The target is a KTSC domain-containing protein from Hymenobacter, possibly a single domain of it.

Target sequence: MPYSLQTFQSIPFEQQVTVVWNEGKYIATRYEEEDTVGLYHMDGGFFVELYYDSYQNKMVERTNSFSDPEGLEDYTPYVKLNDLM

Starting nanobody, numbered sequentially like the target: EVQLVESGGGLVQAGGSLRLSCAASGSISEENIMRWYRQAPGKQRELVASIFPGGRTNYVDSVKGRFTISRDNAENTLYLQMNSLKPEDTAVYYCWDLDPAQKFTEYWGQGTQVTVSS

Structure prediction before any mutation:
């Protein structure tokens, strides 16, 4: 069974990253200050952003997960919402 | 997989110019950050320049005003125009690409040597 959003948000950060690697499909990238942000569509029907520090630590440093389409606004030039829903 | 191949390096006198090219085997996405790094003998590899989605650029202070990073997505090529070269710019220059779709895999070229004589 794929992770639901609720279950995903309850597990520790490092497990969240592993779940994205296992169940996530890459959609788009954006830049936020110093971070490279990858957007992924999860098998469970929600979205996860992975924030990657490519300058110093060379690792994912935080996540943001959501199901609300408002979270996709920063990606609108690159993503058609119908293809994700 | 992505392969990156740098070219355009060589020997040049101080004050001279070179243009480095980095050819990619796959499509270069406007959504990716790409960078040039350099490594002088006995030193750690250092960031030189970045180009961001939308075309913004950043440079290390030592090259600001002298170097220009650009990319041509139609030609799958990243460029570094280097003007007013100094002996301190002597290094192997590496092209770099980051692929979030492949777990933020970093792709590196093999490098091209730039030697600036005084």

All structures and binding changes described here were predicted by computation, not observed in experiments.

With L98I in the binder's CDR3, the predicted hold on the target loosened. Leucine had rested against target strand residues T36 and Y52, and the variant could not be placed reliably. Isoleucine is equally hydrophobic but branches nearer the backbone, which may have spoiled the fit.

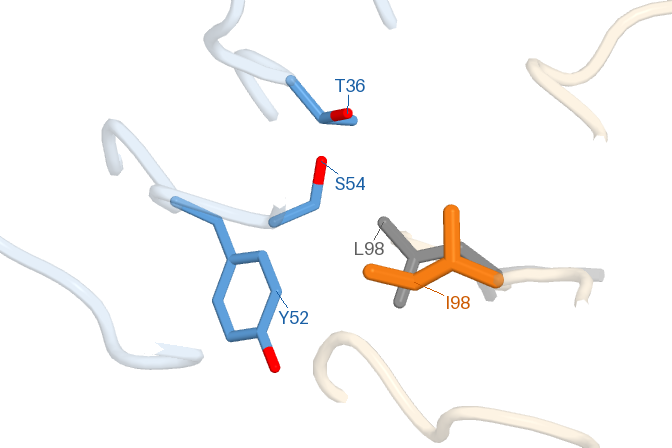
L98I beside target T36, Y52 and S54, with the old side chain gray, the new one orange and target residues blue. In every panel, a dashed line is a polar contact in that particular model; only those that persist from model to model count as bonds in the text.

F104I, also in CDR3, was computed to be negative for binding relative to the running best, still the starting design. The phenyl ring had nestled among target W21, T36, L50, Y52 and V60. No dependable binding mode emerged with isoleucine, which probably could not fill this largely hydrophobic patch as the ring did.

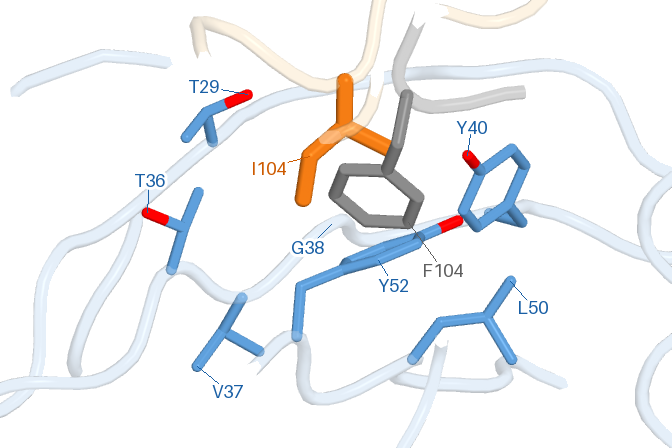
F104I with target T36, Y40, L50 and Y52.

The predicted affinity of the I33V/P100Y variant came out behind the running best. In CDR1, I33 had touched target Y31. In CDR3, P100 had lain against target Y26 and T29, its backbone hydrogen-bonded to Y40. The variant's position was uncertain, and either the shorter valine or the exchange of rigid proline for bulky tyrosine could have been responsible.

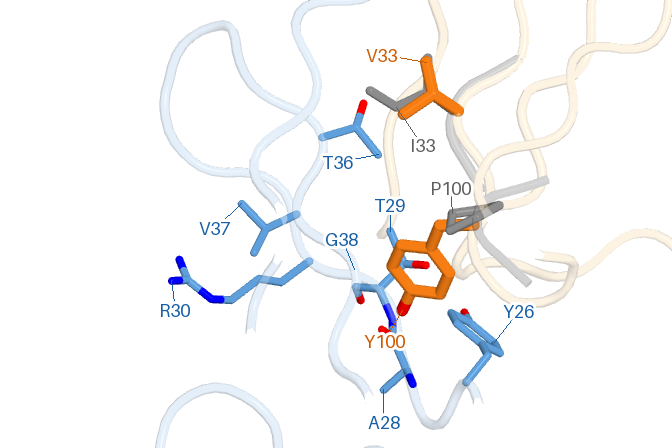
I33V/P100Y laid onto the earlier design's pose, near target Y26, T29 and T36.

The R56Y/N58D variant, altered in CDR2, was predicted to perform worse than the running best. Binder R56 had only grazed target Y31, and binder N58 had no lasting partner. The variant had no trustworthy placement, and such sparse original contacts did not explain the loss.

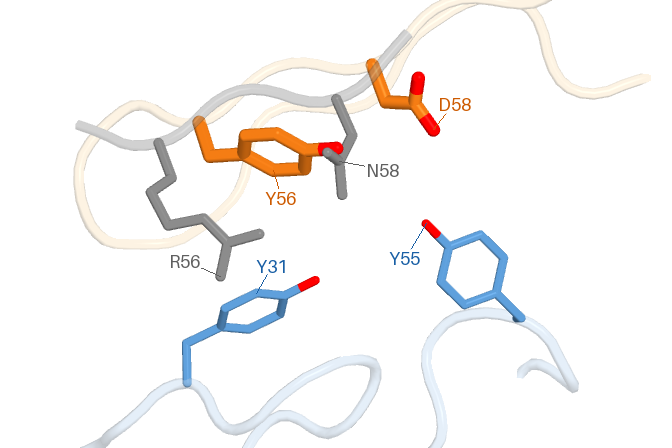
R56Y/N58D near target Y31 and Y55.

With R56K/E106K, the modelled grip weakened. R56K kept a positive charge at the edge of the interface, whereas E106K reversed the charge of a CDR3 residue that had formed a salt bridge with target K58 and a hydrogen bond with target Y52. No reliable complex was obtained. Repulsion between lysines was a plausible cause, though neither mutation was tested alone.

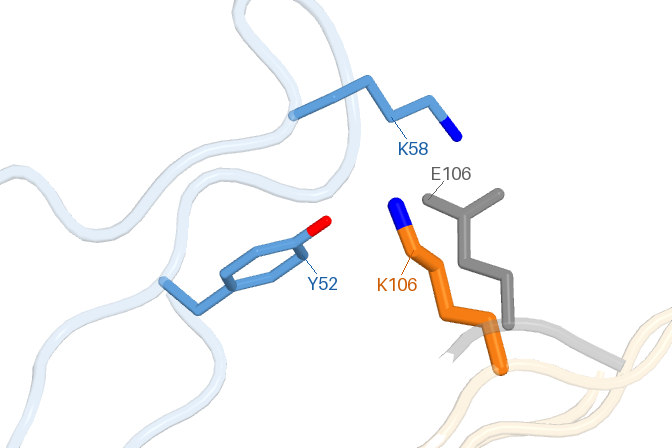
E106K laid onto the earlier design's pose, beside target Y52 and K58.

For F52W in CDR2, the computed effect on binding was negative. Binder F52 had leaned on target Y31, while the tryptophan variant found no clear seat. Both side chains are aromatic, so the larger ring system may have been too much for the space.

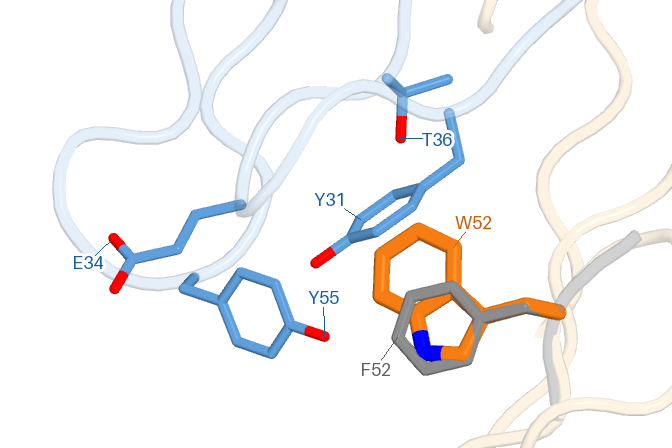
F52W laid onto the earlier design's pose, near target Y31, E34 and Y55.

The N32R variant came out ahead of the running best in predicted affinity. This CDR1 asparagine had made no persistent contact, and the longer arginine just brushed target Y31. Elsewhere, binder R35 lost its packing against target Y55, and binder F52 its contact with Y31, so the contacts offered little explanation for the gain. N32R was carried forward.

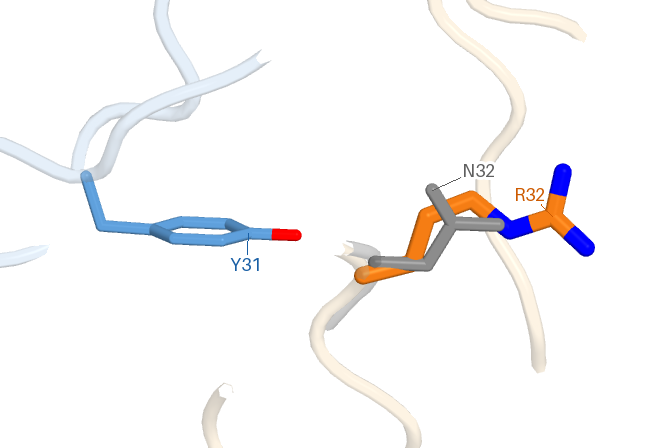
N32R beside target Y31.

The E31D/K103R variant was predicted to perform on par with the running best. Binder E31, in CDR1, had touched target helix residue Y78 and made a backbone hydrogen bond to target Y31; the shorter aspartate only skimmed target T29 and Y31. In CDR3, arginine lay against target W21 as lysine had. Binder R35 and F52 recovered their lost contacts, and E106 regained a hydrogen bond to target Y52, perhaps offsetting the losses. Neither mutation was kept.

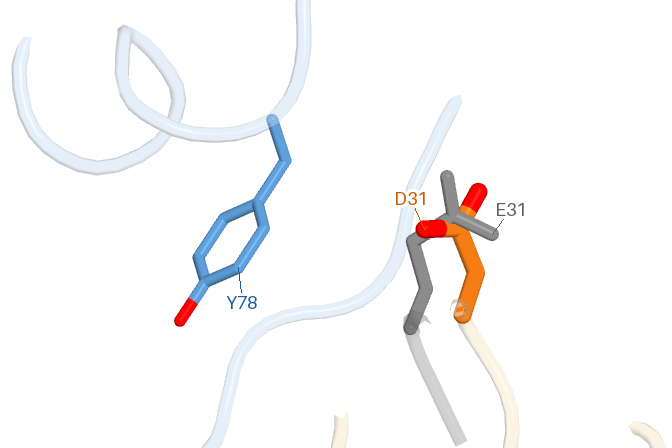
E31D near target Y78.

With F104Y, the binder's predicted hold loosened sharply. The ring's contacts with target W21, T36, L50, Y52 and V60 gave way to an uncertain placement. Tyrosine adds only a hydroxyl, which suggested that the patch lacked either room or a hydrogen-bonding partner for it.

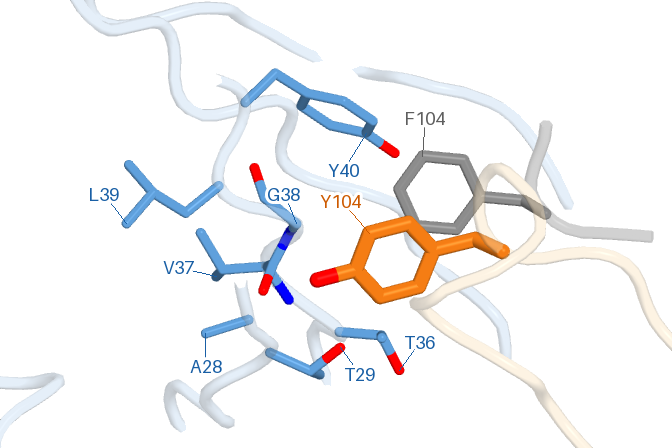
F104Y laid onto the earlier design's pose, near target T29, T36, G38 and Y40.

L98W/P100V was computed to be strongly negative for binding compared with the running best. No credible arrangement replaced the contacts of L98 with target T36 and Y52, or of P100 with Y26, T29 and Y40. Tryptophan may have crowded the strands, and valine may have relaxed the CDR3 turn, but their effects could not be separated.

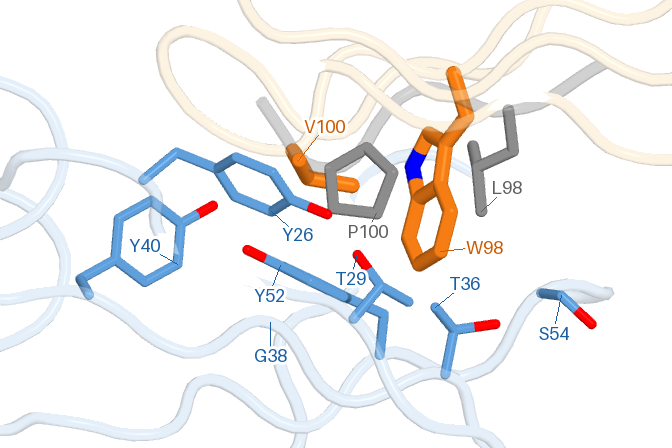
L98W/P100V among target Y26, T29, T36, Y40 and Y52.

In modelled affinity, the R35K variant fell far behind the running best. The arginine, in CDR1, had hydrogen-bonded to both the backbone and side chain of target loop residue S54, despite the like charge of target K58 nearby. The lysine variant could not be positioned with any certainty. Since the charge was preserved, arginine's reach and broad hydrogen-bonding head probably mattered.

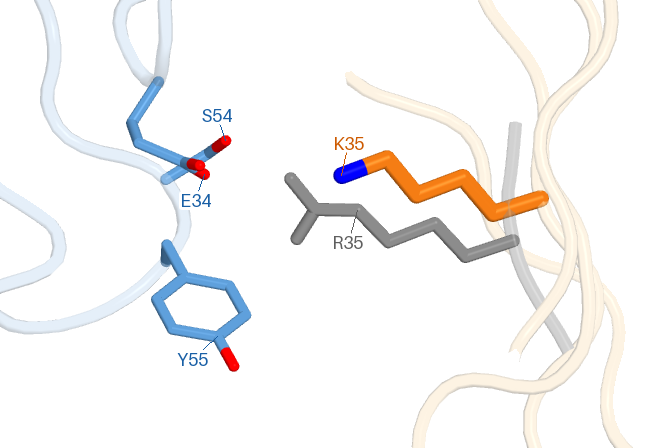
R35K near target E34, S54 and Y55.

The N58R/Q102R variant was predicted to perform better than the running best. Binder N58 had by now come into faint contact with target E34, and arginine turned this into a salt bridge. CDR3 position 102 had no regular partner before or after. Binder R35 regained contact with target Y55, while I33 lost a backbone hydrogen bond to target Y31. The salt bridge was the likeliest benefit, although N58R was not tested alone. Both mutations joined N32R.

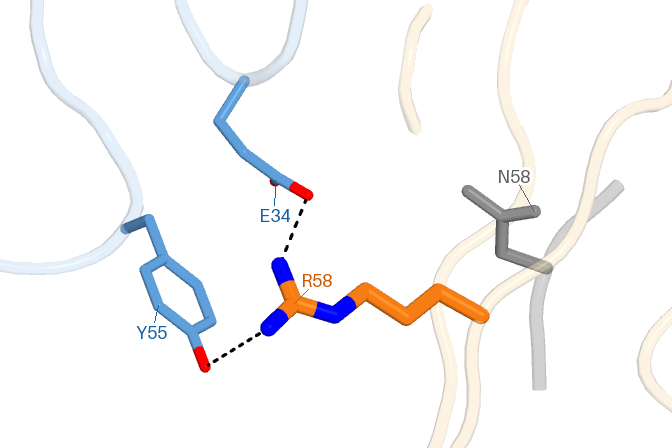
N58R beside target E34 and Y55.

With I33E, the predicted hold tightened greatly. Glutamate kept the isoleucine's contact with target Y31 and restored the backbone hydrogen bond to it. Binder F52 shifted its contact from target E34 to Y31, while binder R35 no longer pressed against target S54 or sat close to K58. A backbone bond does not require an acidic side chain, so the gain may have come indirectly, through a better-seated CDR1. This variant became the running best.

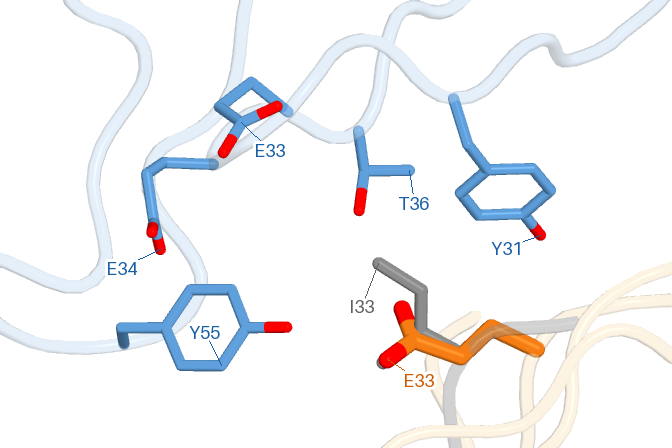
Binder I33E near target Y31, E33, E34 and Y55.

For L98T/F104W, the computed outcome was heavily negative for binding. Both original residues had contacted target T36 and Y52, and the variant lacked a convincing placement. Threonine offered less hydrophobic surface and tryptophan demanded more space; either could have disrupted this shared patch.

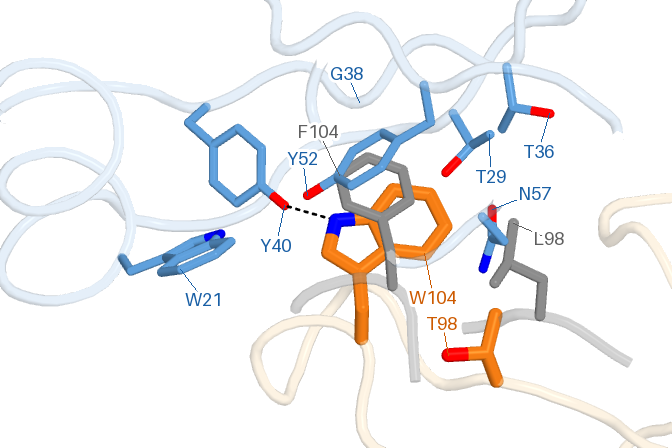
L98T/F104W among target W21, T36, Y40 and Y52.

The predicted affinity of F104Y, now made in the updated running best, came out far behind. Phenylalanine had still occupied the patch beside target W21, L50 and V60, and tyrosine again left the complex poorly defined. The gains in CDR1 and CDR2 had apparently not made the hydroxyl tolerable.

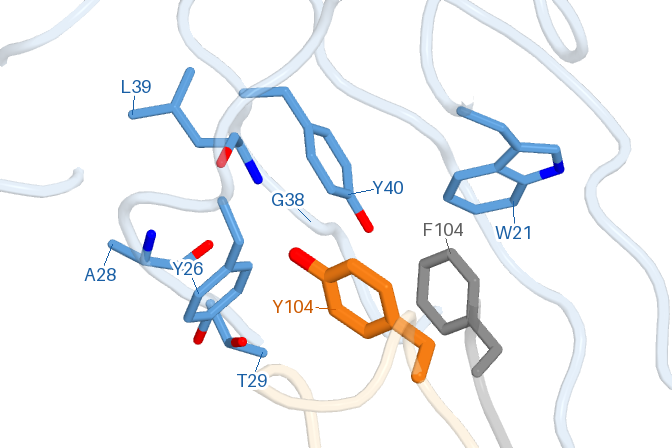
F104Y laid onto the earlier design's pose, near target W21, Y26, T29 and Y40.

The E33L/P100L variant was predicted to perform much worse than the running best. It replaced both the binder glutamate that engaged target Y31 and the proline that met target Y26, T29 and Y40, and no reliable binding mode remained. Losing the favorable glutamate, the proline's rigidity or both could have accounted for this.

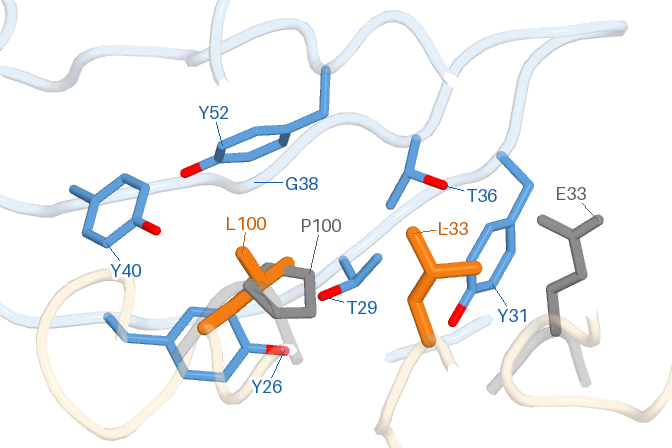
E33L/P100L with target Y26, T29, Y31 and Y40.

The best design overall carried N32R/I33E/N58R/Q102R. It was predicted to bind far better than the starting nanobody, with a confidently modelled interface.

Final sequence: EVQLVESGGGLVQAGGSLRLSCAASGSISEEREMRWYRQAPGKQRELVASIFPGGRTRYVDSVKGRFTISRDNAENTLYLQMNSLKPEDTAVYYCWDLDPARKFTEYWGQGTQVTVSS

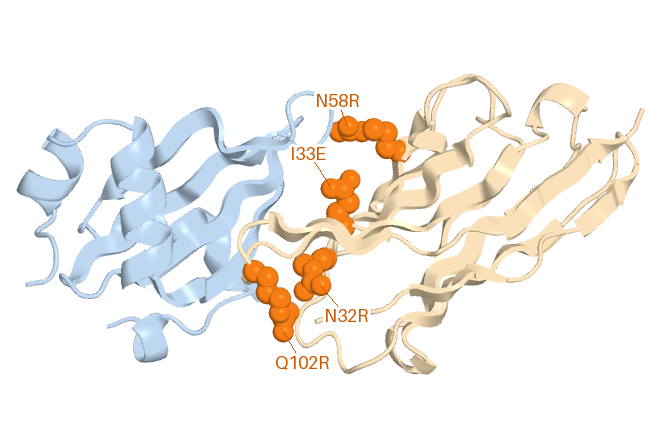
The final complex, with the target pale blue, the binder pale orange and side chains that differ from the start as orange spheres.

For this target, the predictions favored preserving a closely fitted CDR3 core: phenylalanine at binder 104 for the patch around target W21, L50 and V60, and leucine at 98 against target T36 and Y52. They also supported proline at 100 beside target Y26, T29 and Y40, and glutamate at 106 opposite target K58, although these were only changed alongside other mutations. Around that core, binder K103 and A101 met target W21 and Y26, and W96 met S54. The target's S54–Y55 loop was best served by arginine at binder 35, and target Y31 by glutamate at 33 with phenylalanine at 52.

The predicted gains came outside the core, from I33E, N32R and the N58R/Q102R pair, whose R58 could reach target E34. The predictions argued against isoleucine or tyrosine at binder 104, isoleucine at 98, tryptophan at 52, lysine at 35 and, less certainly, a positive charge facing target K58 from position 106. At well-fitted positions, even conservative substitutions were computed to be costly.